Engineer: The target is the biotin carboxyl carrier protein of acetyl-CoA carboxylase, from Pseudomonadota: MLEVTAPFVGIFYRAPRPGAPPYIEVGSQVVEDTTIGIIEVMKLMNAVRAEARGTVVEILVADGAVVEYGQALVRISRGAQRG

The starting binder is an antibody Fv, numbered sequentially along each chain: VH: EVQLVQSGAEVKKPGASVKVSCKASGYNFLNFEMYWVRQAPGQGLEWIGEILPGSGITNFNEKFKSRATLTVDTSTSTAYLELSSLRSEDTAVYYCARSYSGSYWGQGTLVTVSS VL: DIQMTQSPSSLSASVGDRVTITCKASQNIINRVAWFQQKPGKAPKGLIRSASTLASGVPSRFSGSGSGTDFTLTISSLQPEDFATYYCQQSFLGSSTFGQGTKVEIK

Folding the sequences together gives this model.
């Protein structure tokens, strides 16, 4: 079980824009570079990447919530390590 | 299979503009950042900027911000870099890349600016 | 504007040597560093992200370390295919900068 953590303090958004579907949901398959959300830091928008390969099992932070550096955002179940 | 295929080489005069395309395939275009990087002959890598295709959000190297435009066409999964007011020092190979960790890069587009 | 100062600019080493390349950021960038390998005539290839995370498919002889301002790429046992130029890149808060590169030559 891996956690995707916030790389910056800021406001976390789950979707690319208001009204759009979230980047990921519980059950989504992700790879290391998959965008899982956006963090707004001082009006700059920064993609947050999964940084791991696997399946999203839990989303820990609400859309529009303030997050802190290192705060867990998403939990990922890794794929098989040996095949 | 993930692929990024760029438009062909360009020759331009100083003061002109160039528009480089980068067609993506093999993945969900909306879910990954697209970076633009250039490399002048014999020189190192230089970041131009990035775009989030789903939102249209862009971030730029300040050096290029006044002259560079990044856009996408989501219906064709194609990213574009337009650089205006070209100078001879803009002669470089221009790359698109998916994410800064760099697993997937386009083949590069040589842009030559000469009088 | 965040500068990345990379050293050395070039080095020569023998197959099997441990090679260390460093990057220093002009301000604290936490762990927002990636490392790339580029061979002549080719696009760069990602090796390390987030200072220490090995990219998929990259041999385990490559490793990254550091936080804050000082970052290191290490090749634990240099192989002939590791002849290349290496770049660090910062990606802190909506900006990015590459180091100037380190050319690794095999003796």
């Amino acid at each position: 079980m891996l956690e995707v953590t916030a790389p910056f303090v800021g406001i976390f958004y789950r979707a690319p824009r208001p009204g759009a579907p979230p980047y990921i949901e519980v059950g989504s398959q992700v790879v290391e570079d998959t965008t899982i959300g956006i963090i707004e830091v001082m009006k700059l928008m920064n993609a947050v990447r999964a940084e791991a390969r696997g399946t999203v099992v839990e989303i820990l932070v609400a859309d529009g919530a303030v997050v802190e550096y290192g705060q867990a955002l998403v939990r990922i179940s890794r794929g098989a390590q040996r095949g | 299979e993930v692929q990024l295929v760029q438009s062909g080489a360009e020759v331009k005069k100083p003061g002109a503009s160039v528009k480089v395309s980068c067609k993506a395939s093999g993945y969900n275009f909306l879910n990954f950042e697209m970076y633009w990087v250039r490399q002048a002959p014999g020189q190192g890598l230089e970041w131009i900027g990035e775009i989030l295709p789903g939102s249209g959000i862009t971030n730029f190297n300040e050096k290029f911000k006044s002259r560079a435009t990044l856009t996408v066409d989501t219906s064709t999964s194609t990213a574009y870099l337009e650089l205006s007011s070209l100078r001879s020092e803009d002669t470089a190979v221009y790359y698109c890349a998916r994410s800064y960790s760099g697993s997937y890069w386009g083949q590069g587009t040589l842009v030559t600016v000469s009088s | 504007d965040i500068q990345m100062t990379q050293s050395p600019s070039s080095l020569s080493a023998s197959v099997g040597d441990r090679v260390t390349i460093t990057c220093k950021a002009s301000q604290n960038i936490i762990n927002r560093v990636a490392w790339f390998q580029q061979k002549p005539g080719k696009a760069p290839k990602g090796l390390i992200r987030s200072a220490s995370t090995l990219a998929s498919g990259v041999p385990s002889r490559f490793s990254g370390s550091g936080s804050g301002t000082d970052f290191t790429l290490t090749i634990s046992s240099l192989q002939p295919e590791d002849f290349a130029t290496y770049y660090c890149q910062q990606s802190f808060l909506g900006s990015s900068t590459f180091g100037q590169g380190t050319k690794v030559e095999i003796k």

Where does it sit?

Analyst: It covers target strands and loops that include hydrophobic Phe8, Val41 and Met45, acidic Asp33 and Glu51, and basic Arg49. Every structure and binding effect here is predicted, with no binder made or assayed. Each step is compared with the baseline, the best design so far.

Engineer: Heavy-chain Glu33, in CDR-H1, lies against target Ala47 and forms a salt bridge with Arg49. What does Glu33Asp do?

Analyst: It comes out behind in the prediction, and the model cannot place the antibody reliably. Aspartate keeps the charge on a shorter arm, perhaps leaving it poorly paired.

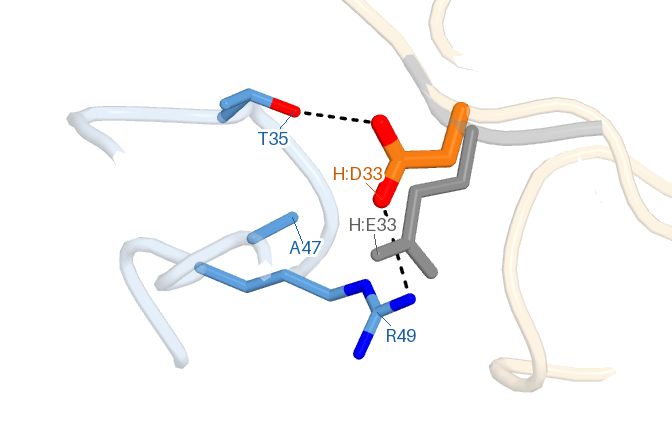
Heavy-chain Glu33Asp, with the old side chain gray, the new one orange, and target Thr35, Ala47 and Arg49 blue. Here and below, any dashes link polar atoms that lie close in one sampled model; the text goes by what most predictions agree on, which may be fewer bonds.

Engineer: What about heavy-chain Leu30Ile/light-chain Ile30Gln? The leucine grazes target Tyr23, and the isoleucine, in CDR-L1, rests on target Tyr69.

Analyst: The pair is more likely to bind, by the model, and becomes the baseline. Both residues keep the same partners, so the contacts explain neither the gain nor which replacement supplies it.

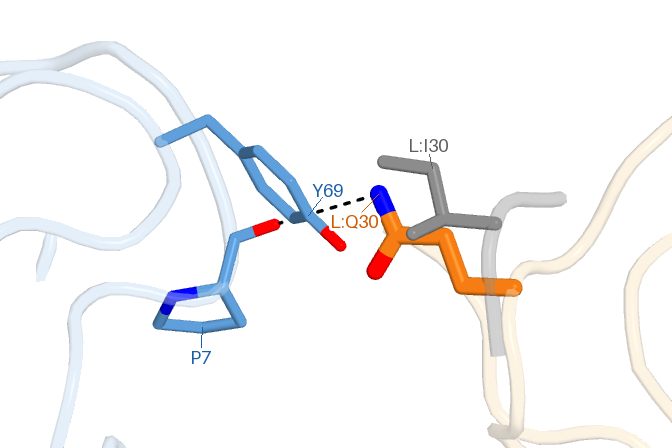
Light-chain Ile30Gln beside target Pro7 and Tyr69.

Engineer: And heavy-chain Ile30Leu/Asn31Ala? Ile30 brushes target Tyr23, while Asn31 hydrogen-bonds to target Thr35 through its backbone.

Analyst: That falls far behind in the prediction, with no dependable placement. The starting design docks with leucine at 30, which casts suspicion on the small alanine, but its effect is not isolated.

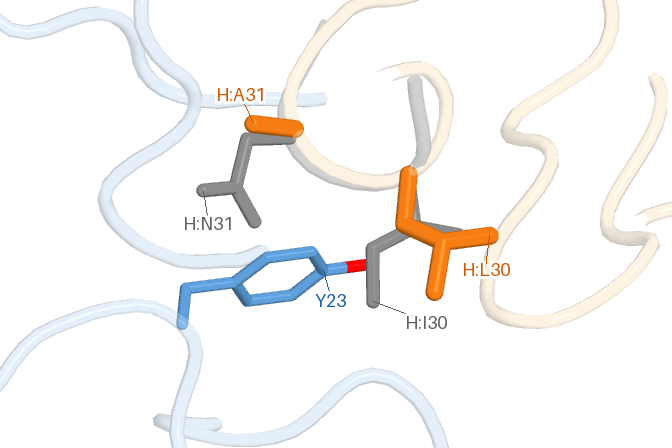
Heavy-chain Ile30Leu/Asn31Ala near target Tyr23.

Engineer: How does heavy-chain Glu33Val fare, replacing the residue that meets target Ala47 and Arg49?

Analyst: It comes out ahead in the prediction and is carried forward. Valine only skims target Thr35 and Ala47; the salt bridge is gone, as is heavy-chain Tyr100's contact with Arg49. Given the aspartate result too, a carboxylate here may cost more in lost hydration than it recovers by pairing.

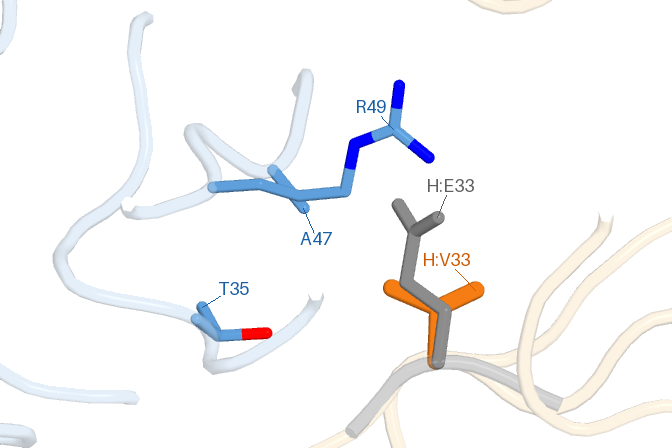
Heavy-chain Glu33Val with target Thr35, Ala47 and Arg49.

Engineer: Heavy-chain Phe32 covers target Val31, Asp33 and Thr34, and light-chain Gly94's backbone bonds to target Asn46. What follows from heavy-chain Phe32Ile/light-chain Gly94Ser?

Analyst: By the model, it is much less likely to bind, so the baseline stays. Serine adds a target Leu44 contact and another Asn46 bond, but isoleucine retains only Asp33. Other contacts shift, and those with target Arg17 and, from light-chain Phe92, with Phe8 are lost. Losing the ring may matter, though either replacement could be responsible.

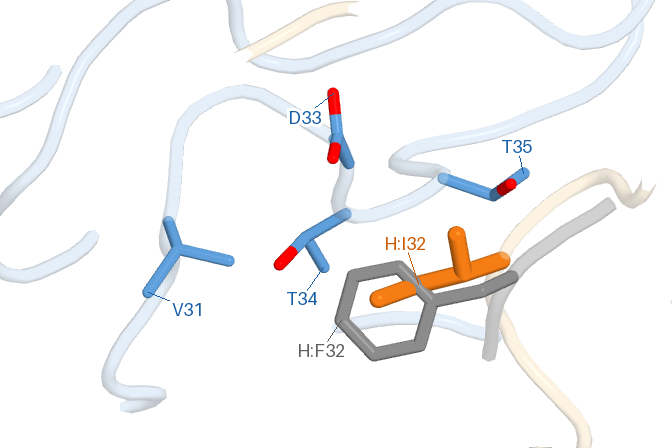
Heavy-chain Phe32Ile with target Val31, Asp33, Thr34 and Thr35.

Engineer: Consider heavy-chain Gly54Leu/light-chain Leu93Val. The glycine, in CDR-H2, makes a backbone hydrogen bond to target Arg17; the leucine, in CDR-L3, sits against target Phe8 and Val41.

Analyst: The prediction puts it far behind, without a trustworthy docking arrangement. Leucine could crowd the loop at 54, or valine could fall short of the hydrophobic patch.

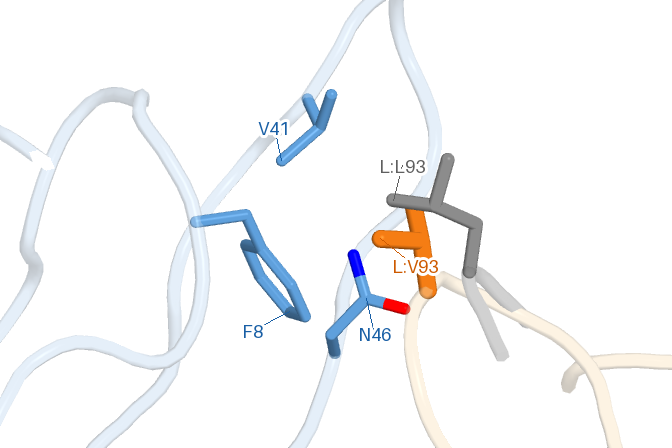
Light-chain Leu93Val with target Phe8, Val41 and Asn46.

Engineer: Heavy-chain Ile57 leans on target Met45. How about Ile57Met?

Analyst: It is far less likely to bind, by the model. Methionine still meets Met45, while heavy-chain Leu52 trades target Ala47 for Tyr23, and heavy-chain Tyr100 regains target Arg49. Possibly the stiffer, branched isoleucine holds CDR-H2 in a better position.

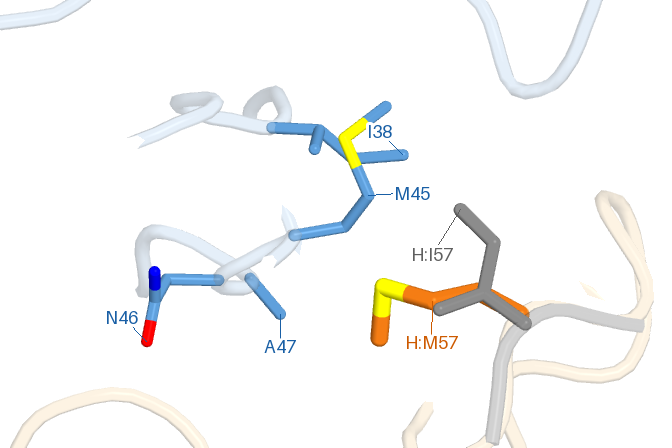
Heavy-chain Ile57Met among target Ile38, Met45, Asn46 and Ala47.

Engineer: What of heavy-chain Tyr100Ser, in CDR-H3, where the tyrosine now has no consistent target partner?

Analyst: It comes out about level in the prediction, and tyrosine stays. Serine just brushes target Arg49, suggesting the ring contributes little in this baseline.

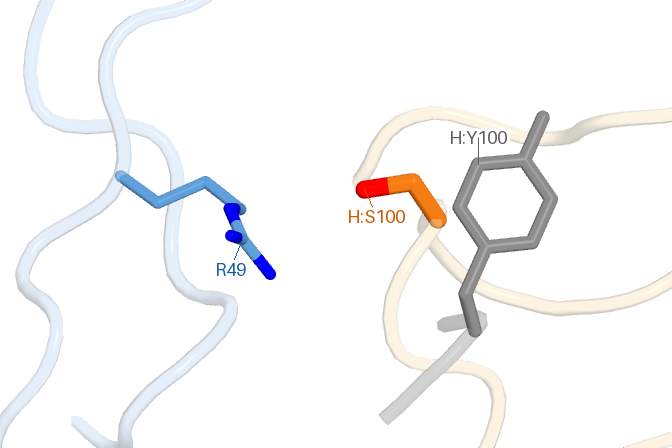
Heavy-chain Tyr100Ser near target Arg49.

Engineer: Take heavy-chain Ser101Phe/light-chain Leu93Arg. The serine has no regular target contact, and the leucine meets target Phe8 and Val41.

Analyst: That lands far behind in the prediction. Phenylalanine finds no lasting partner, and arginine touches the same two residues as leucine. A charge on that hydrophobic patch is a plausible cost, but the bulky ring could also disturb CDR-H3.

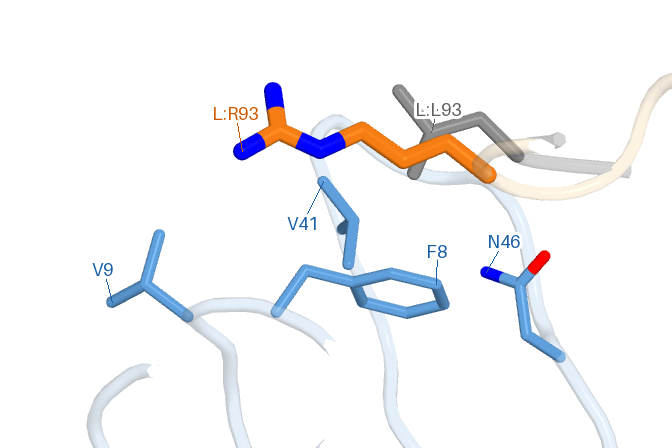
Light-chain Leu93Arg with target Phe8, Val9, Val41 and Asn46.

Engineer: Light-chain Gln30 lies along target Tyr69. What happens with Gln30Arg?

Analyst: By the model, it is about as likely to bind, so glutamine remains. Arginine keeps Tyr69 and hydrogen-bonds to the backbone of target Pro7. Either long, polar side chain seems acceptable.

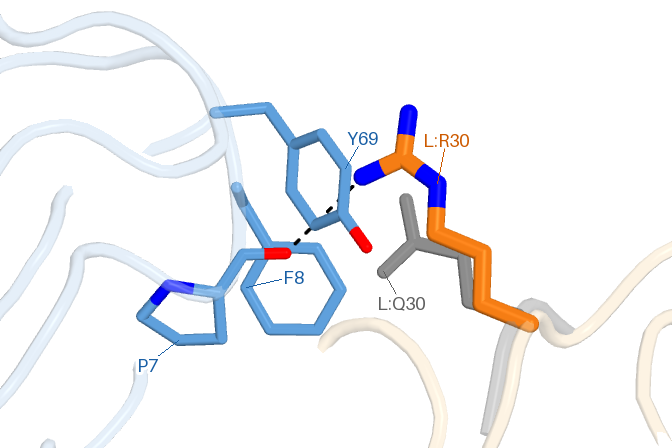
Light-chain Gln30Arg with target Pro7, Phe8 and Tyr69.

Engineer: And heavy-chain Asn31Thr, where the backbone bonds to target Thr35?

Analyst: This one moves ahead in the prediction and becomes the baseline. The same backbone bonds persist, so the contacts offer no explanation. Threonine's methyl group may suit the surroundings better than an amide.

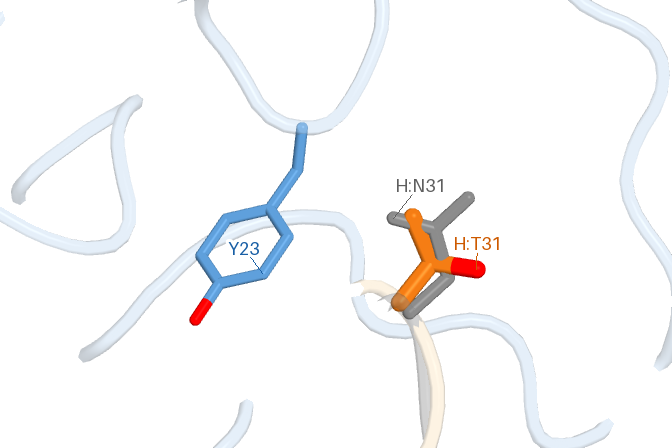
Heavy-chain Asn31Thr near target Tyr23.

Engineer: Light-chain Gln30 now lightly touches target Pro7 and Tyr69. What does Gln30Val give?

Analyst: A design less likely to bind, by the model, which is set aside. Valine rests on Tyr69 but, unlike glutamine or arginine, has no side-chain donor for Pro7's backbone, which may be the drawback.

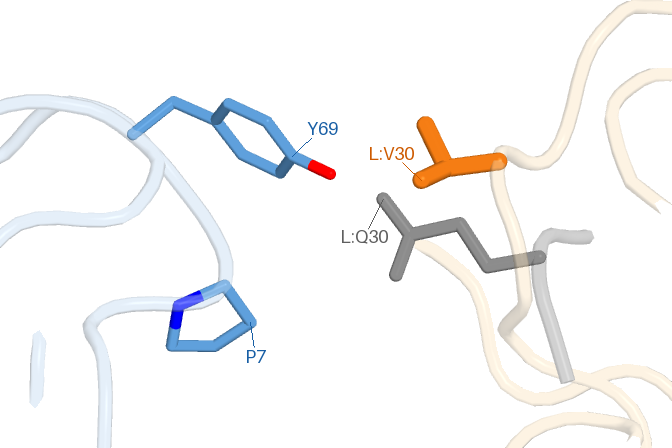
Light-chain Gln30Val beside target Pro7 and Tyr69.

Engineer: Heavy-chain Tyr100 grazes target Arg49 in this baseline. How does Tyr100Arg compare?

Analyst: It comes out behind in the prediction. Arginine also grazes Arg49, and heavy-chain Arg98 loses its salt bridge to target Asp33. Since serine is tolerated, the added positive charge is the likelier problem.

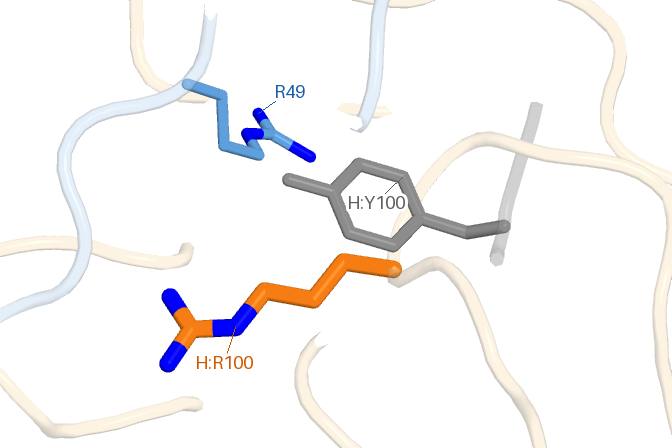
Heavy-chain Tyr100Arg near target Arg49.

Engineer: What about heavy-chain Phe32His, at the ring covering target Val31, Asp33 and Thr34?

Analyst: Binding is less likely, by the model, and phenylalanine stays. Histidine keeps Asp33 and Thr34 and hydrogen-bonds to the latter, but misses Val31, as isoleucine does. The larger nonpolar ring appears worth more than that bond.

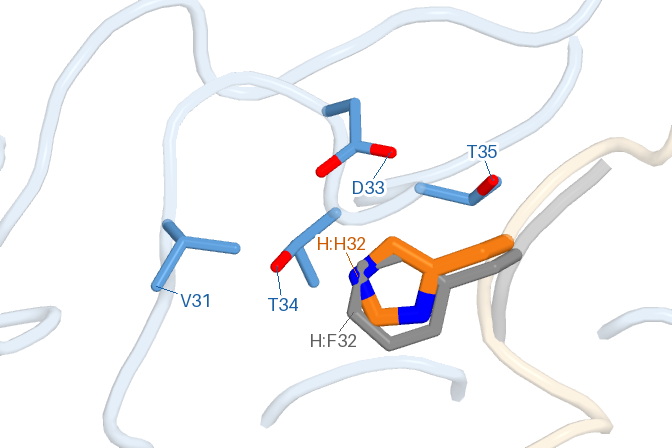
Heavy-chain Phe32His with target Val31, Asp33, Thr34 and Thr35.

Engineer: Heavy-chain Ser99 nestles against target Asp33 with a hydrogen bond, and light-chain Ser50 skims target Glu51. What comes of heavy-chain Ser99Lys/light-chain Ser50Thr?

Analyst: The pair trails far behind in the prediction. Threonine still skims Glu51, while lysine loses the bond and scarcely reaches Asp33 despite their opposite charges. It may be too long for that spot, though threonine could share the blame.

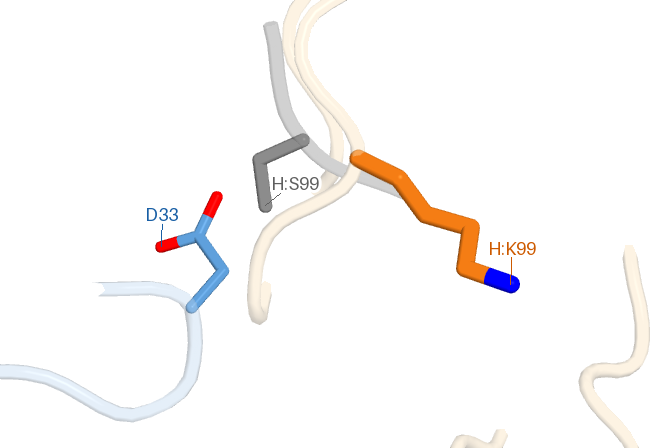
Heavy-chain Ser99Lys beside target Asp33.

Engineer: And heavy-chain Gly54Phe, replacing the glycine whose backbone bonds to target Arg17?

Analyst: It is much less likely to bind, by the model, and no reliable complex emerges. As with the design carrying leucine here, the loop may lack room for a large side chain or need glycine's backbone freedom.

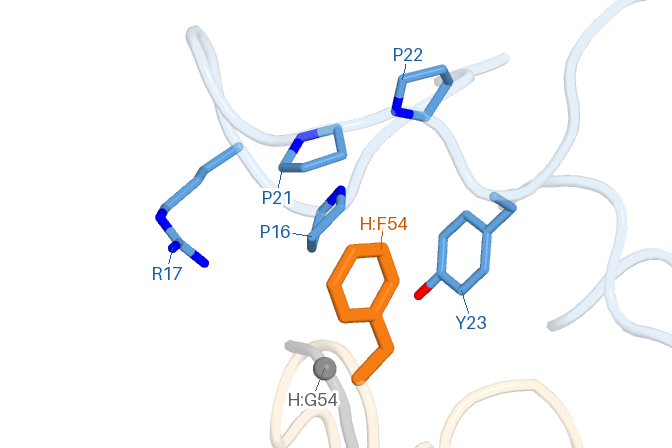
Heavy-chain Gly54Phe with target Pro16, Arg17, Pro21, Pro22 and Tyr23.

Engineer: Heavy-chain Thr31 holds target Thr35 through its backbone. What does Thr31Leu do?

Analyst: It comes out ahead in the prediction and is kept. Leucine preserves those bonds and adds contact with target Tyr23 and Thr34, while light-chain Gln30 gains a bond to target Pro7's backbone. From asparagine through threonine to leucine, more nonpolar surface seems to help.

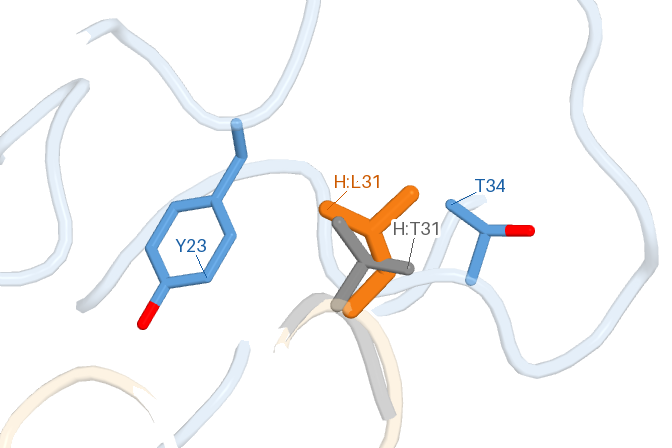
Heavy-chain Thr31Leu with target Tyr23 and Thr34.

Engineer: Which design is best overall?

Analyst: That one, carrying heavy-chain Leu30Ile/Asn31Leu/Glu33Val and light-chain Ile30Gln. It finishes far ahead of the start in the prediction, with a confidently modelled interface: VH: EVQLVQSGAEVKKPGASVKVSCKASGYNFILFVMYWVRQAPGQGLEWIGEILPGSGITNFNEKFKSRATLTVDTSTSTAYLELSSLRSEDTAVYYCARSYSGSYWGQGTLVTVSS VL: DIQMTQSPSSLSASVGDRVTITCKASQNIQNRVAWFQQKPGKAPKGLIRSASTLASGVPSRFSGSGSGTDFTLTISSLQPEDFATYYCQQSFLGSSTFGQGTKVEIK

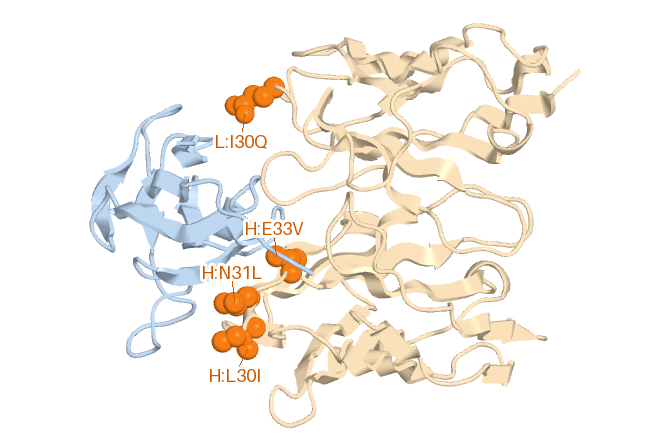
The final complex, with the target pale blue, the binder pale orange, and side chains that differ from the start as orange spheres.

Engineer: So what does this target want from a binder?

Analyst: The predictions favor a nonpolar CDR-H1: heavy-chain Leu31 against target Tyr23 and Thr34, with its backbone bonded to Thr35, Phe32 reaching target Val31, and valine over either acid at 33. They also favor keeping heavy-chain Gly54 by target Arg17 and Ile57 on target Met45, and a long polar side chain at light-chain 30.

Less directly, they support heavy-chain Ser99 and Arg98 at target Asp33, and light-chain Leu93 on target Phe8 and Val41. Light-chain Phe92, Gly94 and Arg49 hold target Phe8, Asn46 and Glu51 respectively, though none is varied alone.

In the heavy chain, they argue against bulk at 54, methionine at 57, histidine at 32 and arginine at 100. An extra hydrogen bond or an opposite charge does not by itself improve predicted binding.